Designing a minibinder against a DUF4468 protein

The target is a DUF4468 domain-containing protein from Cytophagaceae.

Target sequence: MKFITCILLMMSLATVEGLAQSHPTVSVVRMQTLLQQTSDTAKVYVPEKQYAVQINQWIIPLDETTLMDWKKQDGAYAVQFFLQKGTAITMEQDPGFRRAYGEVKLASKQACQEFIRLFDRLRVERKRS

Starting binder: EEEEDDDPGTGEGYPEISDAQLRQMARDALPGLSEKEQRDLLRFVRRFMRRQAIRRELAAAAQ

Predicted structure:
């Protein structure tokens, strides 16, 4: 009995290791959590081989020329993105989509401020990769 | 009606950009935008510059 139990545990560990995939950064997970306060289906991840973050369908450049601020309008909060000439918000499934300006809704002033901090932290994290 | 918020924010999304460069960015982007988007962008620029000015004042006062 004791040997069988040990074998099953060892096999389970080996199975988990064989399914390992690239892990999202802590910043990406926290950004997604903040967005999900206002949208249950919000997804955040880093596209392969791009210096960008994807928020739902929008791909947003991480380079230092992406300006961010936040606003409160009609009781709702949002983080704003403003992209310099030469860059744009794009969409994976629509190659012609380009926008110089975009907004993502958040639940509070504090959520907006933290989202901006996390975005800036993601810039640093991705540069190290 | 929109609220104007003078809170200087966190500063971490605050790039090192001059007011002149920011205005130039806006001028370059405006022709491609709808009227609503143009208003939103110009409000963004005004608020962004206002917050930068407040941050400079607060930093100076803290000395």
């Amino acid at each position: 009995m004791k040997f069988i139990t040990c074998i099953l545990l060892m096999m389970s560990l080996a199975t988990v290791e064989g399914l390992a995939q690239s892990h999202p950064t802590v910043s990406v997970v926290r950004m997604q959590t903040l967005l999900q306060q206002t949208s249950d289906t919000a997804k955040v991840y880093v596209p392969e081989k791009q210096y960008a973050v994807q928020i739902n369908q929008w791909i947003i450049p991480l380079d230092e020329t992406t300006l961010m601020d936040w606003k409160k309008q009609d009781g709702a909060y949002a983080v704003q993105f403003f992209l310099q000439k030469g860059t744009a918000i794009t969409m994976e499934q629509d190659p012609g989509f380009r926008r110089a300006y975009g907004e993502v809704k958040l639940a509070s002033k504090q959520a907006c401020q933290e989202f901006i901090r996390l975005f800036d932290r993601l810039r640093v994290e991705r540069k190290r990769s | 009606e929109e609220e104007e918020d003078d809170d200087p924010g966190t500063g971490e999304g605050y790039p090192e950009i001059s007011d002149a460069q920011l205005r130039q960015m806006a001028r370059d982007a405006l022709p491609g935008l709808s009227e609503k988007e143009q208003r939103d962008l110009l409000r963004f620029v005004r608020r962004f510059m206002r917050r930068q000015a407040i941050r400079r004042e607060l930093a100076a006062a803290a000395q």

All structures here are model-generated, and all effects on binding are predicted from them rather than measured.

1. Problem: The starting binder is our first parent, the best design so far. What does the swap A26V do in its first helix? Solution: It is predicted to destabilize the complex. Binder A26 only grazes target F82, and the valine variant cannot be placed reliably. A branched side chain may crowd this spot or suit the helix less well. The parent stays.

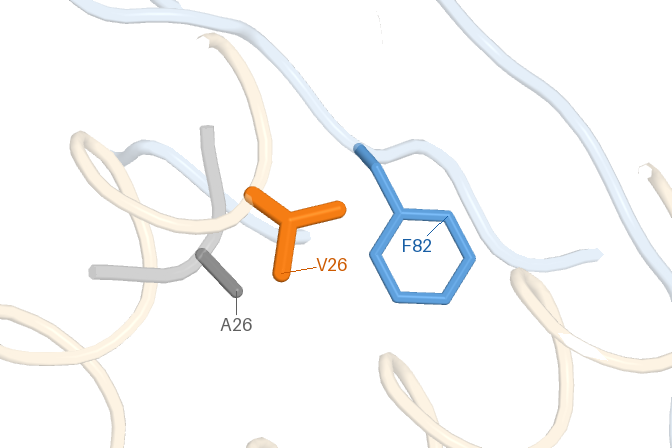
A26V beside target F82, with the old side chain gray, the new one orange and the target blue. Only one of the repeated predictions is pictured each time, with dashes for its possible hydrogen bonds; the text counts only contacts that most of the models share.

2. Problem: What follows from E2H, in the binder's opening loop? Solution: Predicted stability is about the same, so the swap is not kept. Binder E2 rests against target Q73, whereas H2 finds no lasting partner. Elsewhere, packing against target W70, K72 and K85 is lost while binder L33 and L41 reach target Y101, changes that may offset each other.

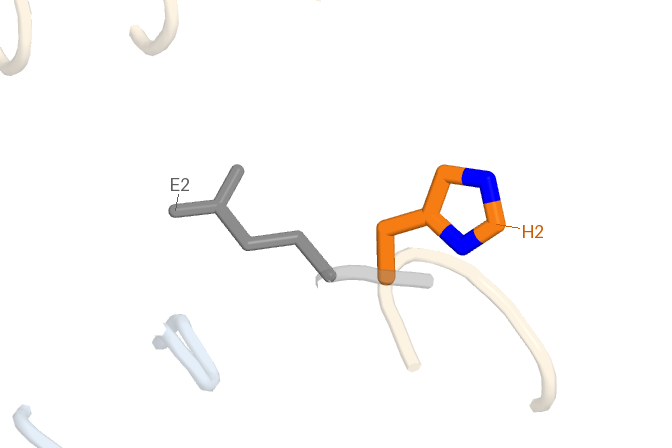
E2H, with the parent overlaid on the new pose and no target residue close enough to draw.

3. Problem: How does E1D/M25R, in the loop and first helix, fare? Solution: The pair is predicted to stabilize the complex greatly, and gives the new parent. Binder M25 lies against target L67, F82 and Q84. R25 keeps these contacts, adds target L83, and hydrogen-bonds to the backbone of target T65 and F82. Arginine offers both a long stalk for packing and a tip that donates hydrogen bonds. Binder D1 also forms backbone hydrogen bonds with target D74, which E1 only brushes, so neither swap can take sole credit.

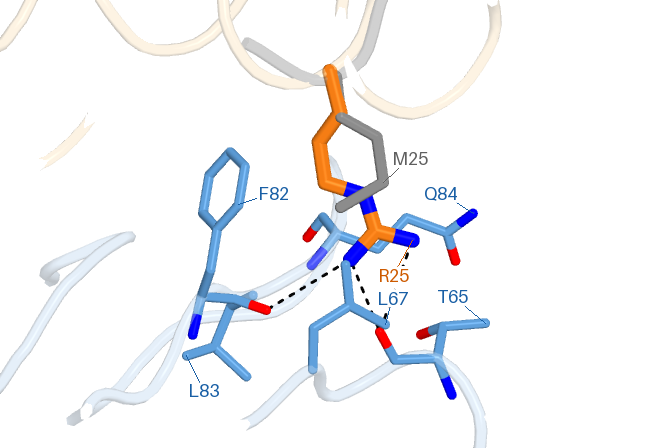
M25R among target T65, L67, F82, L83 and Q84.

4. Problem: What about E57A, late in the second helix? Solution: It is predicted to stabilize the complex and is carried forward. The contacts do not explain this: neither residue engages the target steadily, and binder L41 loses touch with target Y101. Alanine's preference for helices may help the binder hold its shape.

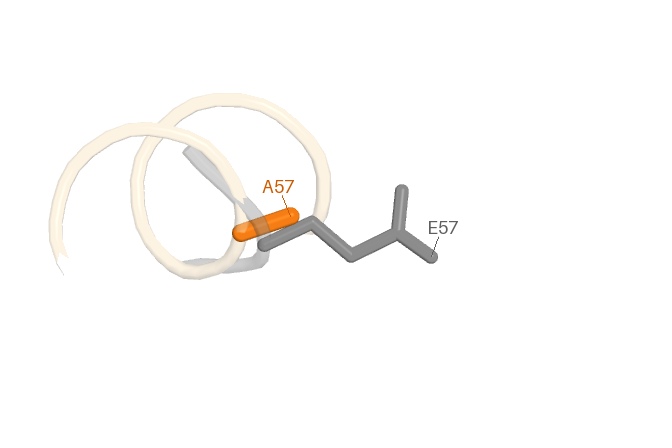
E57A, with no target residue near enough to show.

5. Problem: What happens with P15I/R43K, in the loop and second helix? Solution: The modelled complex is about as stable as before, and the parent stands. Binder I15 retains proline's contact with target E64 and adds target L67, while K43 gives up arginine's faint contact with target Q73. Binder L41 also meets target Y101, but the added packing brings no clear net benefit.

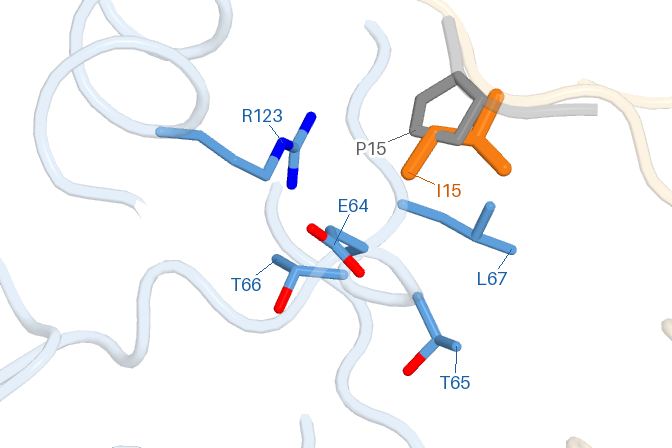
P15I near target E64, T65, T66, L67 and R123.

6. Problem: Where does R25T/A29L/R47E, spanning both helices, lead? Solution: Strong destabilization is predicted, and the swaps are dropped. In the parent, R25 bonds to the target backbone, A29 sits against target F82, and R47 hydrogen-bonds to target Q80 and the W70 backbone. The variant has no dependable placement. Shorter reach at 25, crowding at 29 and reversed charge at 47 could each contribute.

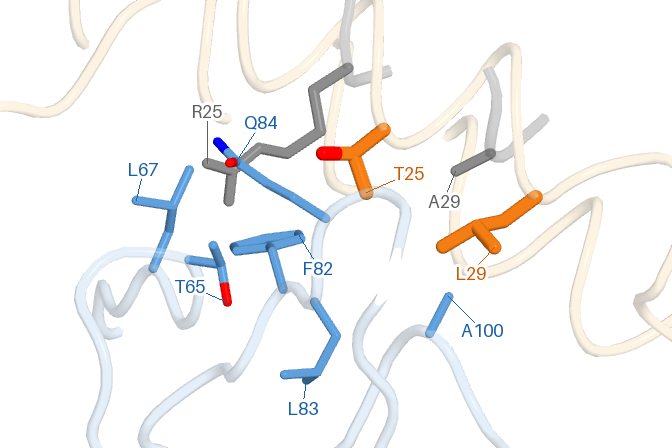
R25T/A29L with target T65, L67, F82, L83, Q84 and A100.

7. Problem: How does the complex respond to E2D/L22F/L41E? Solution: This step is predicted to destabilize it severely, so the parent remains. Binder L22 and L41, one from each helix, both touch target F82, while E2 only skims target K71 to Q73. No reliable arrangement emerges for the variant. Extra bulk or a charge beside the F82 ring is a plausible cause.

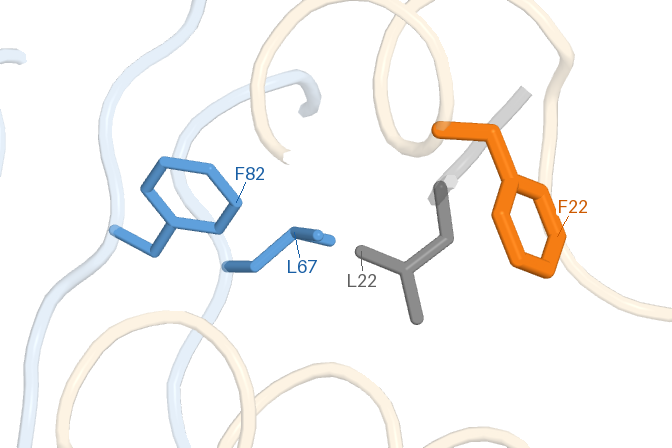
L22F overlaid on the parent's pose, beside target L67 and F82.

8. Problem: What is the effect of E12R/R25Y? Solution: The prediction is a much less stable complex, and neither swap is kept. Binder E12 contacts target R117, whereas R12 merely brushes target D120. Y25 lies against target F82, Q84 and K85 but lacks arginine's backbone hydrogen bonds. The binder shifts, and its D7 loses a salt bridge to target K109. Packing alone may be insufficient at 25, though the charge reversal at 12 could also matter.

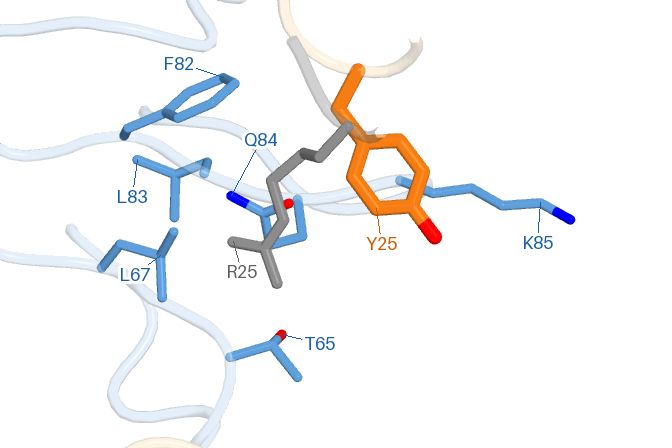
R25Y among target T65, L67, F82, L83, Q84 and K85.

9. Problem: What comes of D40H/F44T/R51I, all in the second helix? Solution: Together they are predicted to destabilize the complex greatly and are discarded. Binder D40 touches target Y101, F44 covers target L67, M68, D69, Q80, F82 and Y101, and R51 forms a salt bridge with target D69 and a hydrogen bond to the W70 backbone. The variant's position is uncertain, perhaps because the ring and the positive charge disappear together.

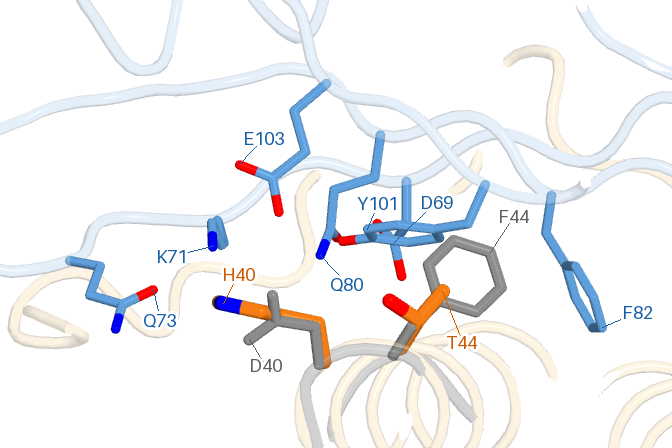
D40H/F44T overlaid on the parent's pose, near target D69, Q80, F82, Y101 and E103.

10. Problem: How does P15I/Q21R/E37D compare with the parent? Solution: It is predicted to stabilize the complex, and all three swaps enter the parent. Binder I15 reaches target L67 and R123 as well as proline's partner, E64. In the helices, position 21 has no steady target contact before or after, and D37 loses glutamate's slight contact with target R99. Isoleucine's wider packing may help, but step 5 includes it without a gain, so it cannot be credited alone.

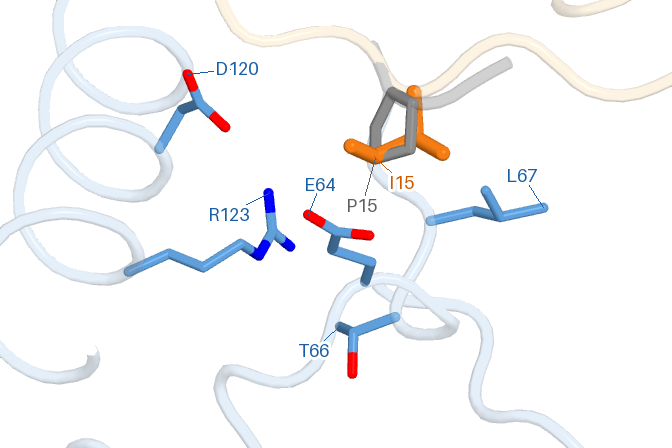
P15I near target E64, T66, L67, D120 and R123.

11. Problem: What does E12L/D40A/R51Q do? Solution: A large loss of stability is predicted, leaving the parent in place. D40A removes a negative charge near target E103, which might seem useful. Yet the step also takes binder E12's acid away from target R117 and removes the charge that pairs binder R51 with target D69. With no trustworthy model of the variant's interface, these effects cannot be separated.

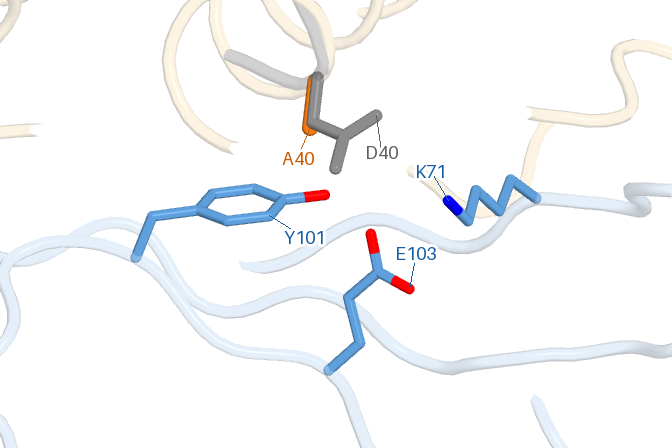
D40A overlaid on the parent's pose, with target K71, Y101 and E103.

12. Problem: What happens with R25V alone? Solution: It is predicted to destabilize the complex sharply, so R25 stays. The variant cannot be positioned with confidence. Valine is hydrophobic, but its short side chain cannot donate hydrogen bonds to the backbone of target T65 and F82. This single swap suggests that arginine's reach and polar tip matter.

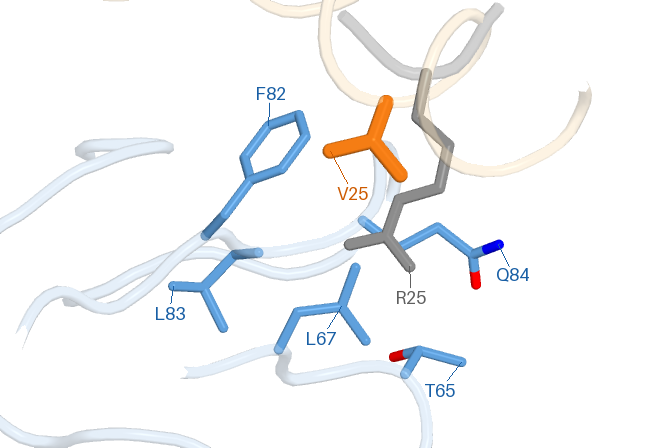
R25V overlaid on the parent's pose, among target T65, L67, F82, L83 and Q84.

13. Problem: How does L41Y, in the second helix, fare? Solution: Destabilization is predicted, and leucine is retained. Both side chains contact target F82, but with tyrosine, binder L22 and R25 lose their packing against that residue and I17 leaves target L67. New polar contacts, including a salt bridge from binder R47 to target D69, apparently do not compensate. The larger ring may displace its neighbors.

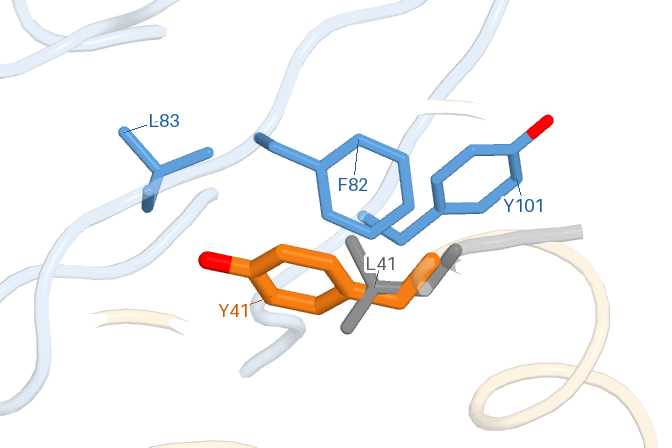
L41Y beside target F82, L83 and Y101.

14. Problem: What follows from R25T/R47H? Solution: The pair is predicted to destabilize the complex strongly and is set aside. The binder adopts a different pose, with T25 just brushing target V29 and T33. Binder H47 has no steady partner, whereas R47 hydrogen-bonds to target Q80. Losing both arginines probably weakens the hold on the original site.

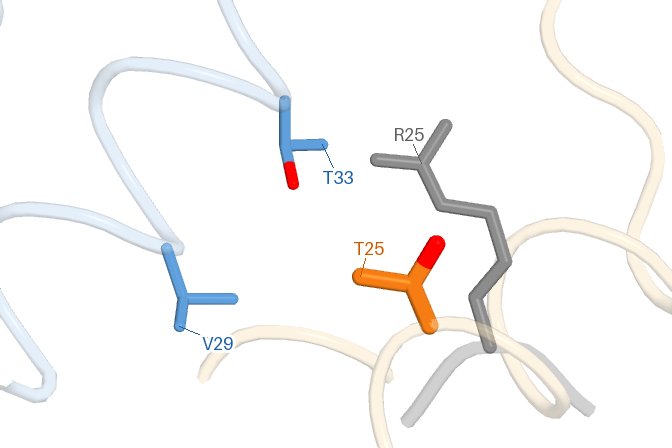
R25T near target V29 and T33, with the parent overlaid on the new pose.

15. Problem: What about F44T by itself? Solution: The complex is predicted to be far less stable, so F44 remains. Its ring spans target L67, M68, D69, Q80 and F82, and the threonine variant finds no convincing placement. A small polar side chain presumably cannot cover this broad strand surface, which could also account for step 9.

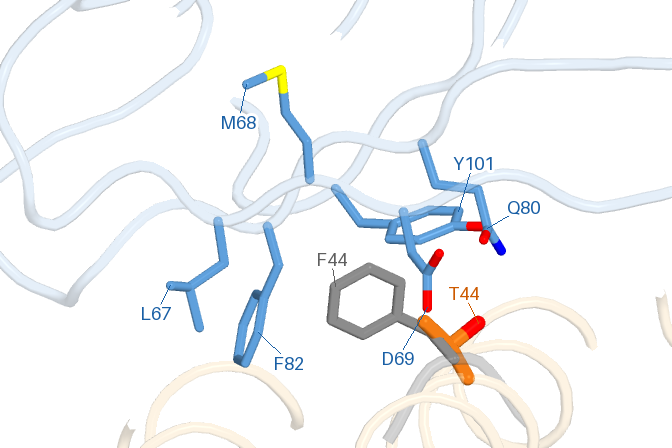
F44T overlaid on the parent's pose, with target L67, M68, D69, Q80, F82 and Y101.

16. Problem: Where does the loop swap I15Y lead? Solution: It is predicted to destabilize the complex greatly, and I15 is kept. Tyrosine still meets target E64 and L67 but exchanges R123 for T65. The pose shifts, and despite some new contacts, hydrogen bonds from binder E3 to target K72 and from binder Y14 to target D69 disappear. The bulkier ring may push the loop out of alignment.

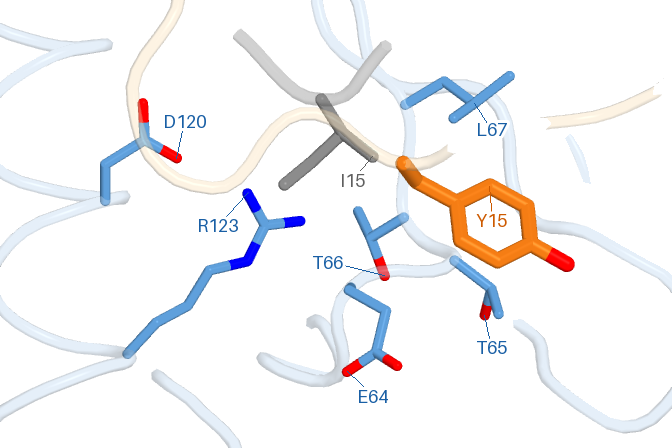
I15Y among target E64, T65, T66, L67, D120 and R123.

17. Problem: What is the effect of A26M/D40M/F48K? Solution: Severe destabilization is predicted, and the parent holds. Binder A26 lies at the edge of target F82, D40 touches target Y101, and F48 rests on target L67 and D69. The variant's contacts are uncertain. Methionine may crowd position 26, as valine may in step 1, and lysine may replace aromatic packing poorly.

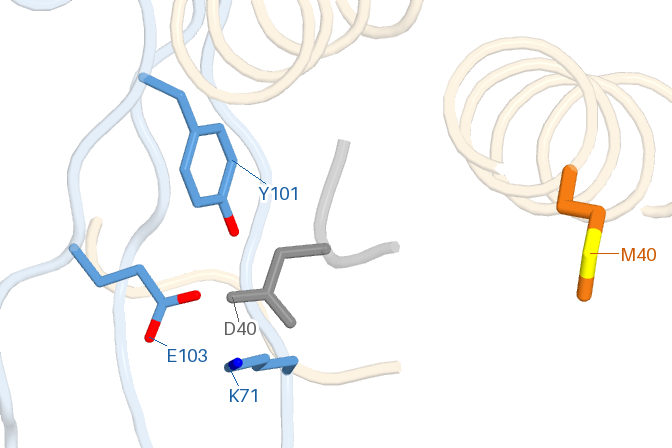
D40M overlaid on the parent's pose, near target K71, Y101 and E103.

18. Problem: How does the complex respond to I15V/L22F/F44Y? Solution: These swaps are predicted to destabilize it strongly, and none is adopted. They shorten binder I15 beside target L67, enlarge binder L22 beside target F82, and add a hydroxyl to the binder's broadly packed F44. No reliable pose results. Crowding is plausible, but although L22F also appears in step 7, it is never tested alone.

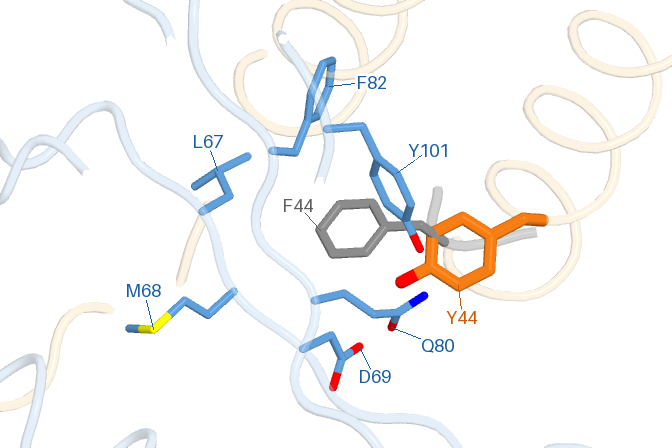
F44Y overlaid on the parent's pose, with target L67, M68, D69, Q80, F82 and Y101.

The best design is the parent from step 10, carrying E1D/P15I/Q21R/M25R/E37D/E57A. Its interface is modelled with confidence, and its complex is predicted to be far more stable than the starting one.

Final binder: DEEEDDDPGTGEGYIEISDARLRQRARDALPGLSEKDQRDLLRFVRRFMRRQAIRRALAAAAQ

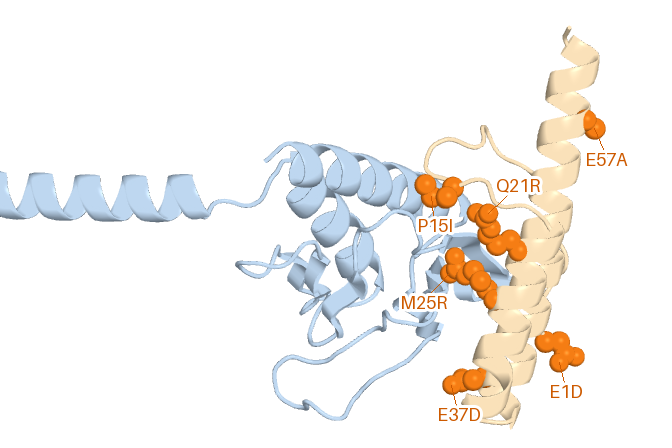
The final complex, with the target pale blue, the binder pale orange and side chains that differ from the start as orange spheres.

The predictions favor a binder that covers target L67 and F82 with closely fitting side chains. Single swaps give the clearest support to binder R25, which combines packing with hydrogen bonds to the target backbone, and F44, which spreads an aromatic ring across the strands. They also favor aliphatic I15 and L41 over tyrosine, small A26 over valine, and alanine over glutamate at 57, away from the interface.

Other preferences rest on modelled contacts and combined swaps. Binder L22, A29 and F48 supply nonpolar packing, R47 hydrogen-bonds to target Q80, and R51 pairs with target D69. In the binder's loop, D1 makes backbone hydrogen bonds with target D74, while acidic E3, D5 and D7 pair with target K72 or K109. The predictions argue against shortening 25 or 44, adding bulk around target F82, or counting on new contacts to repay the loss of existing ones.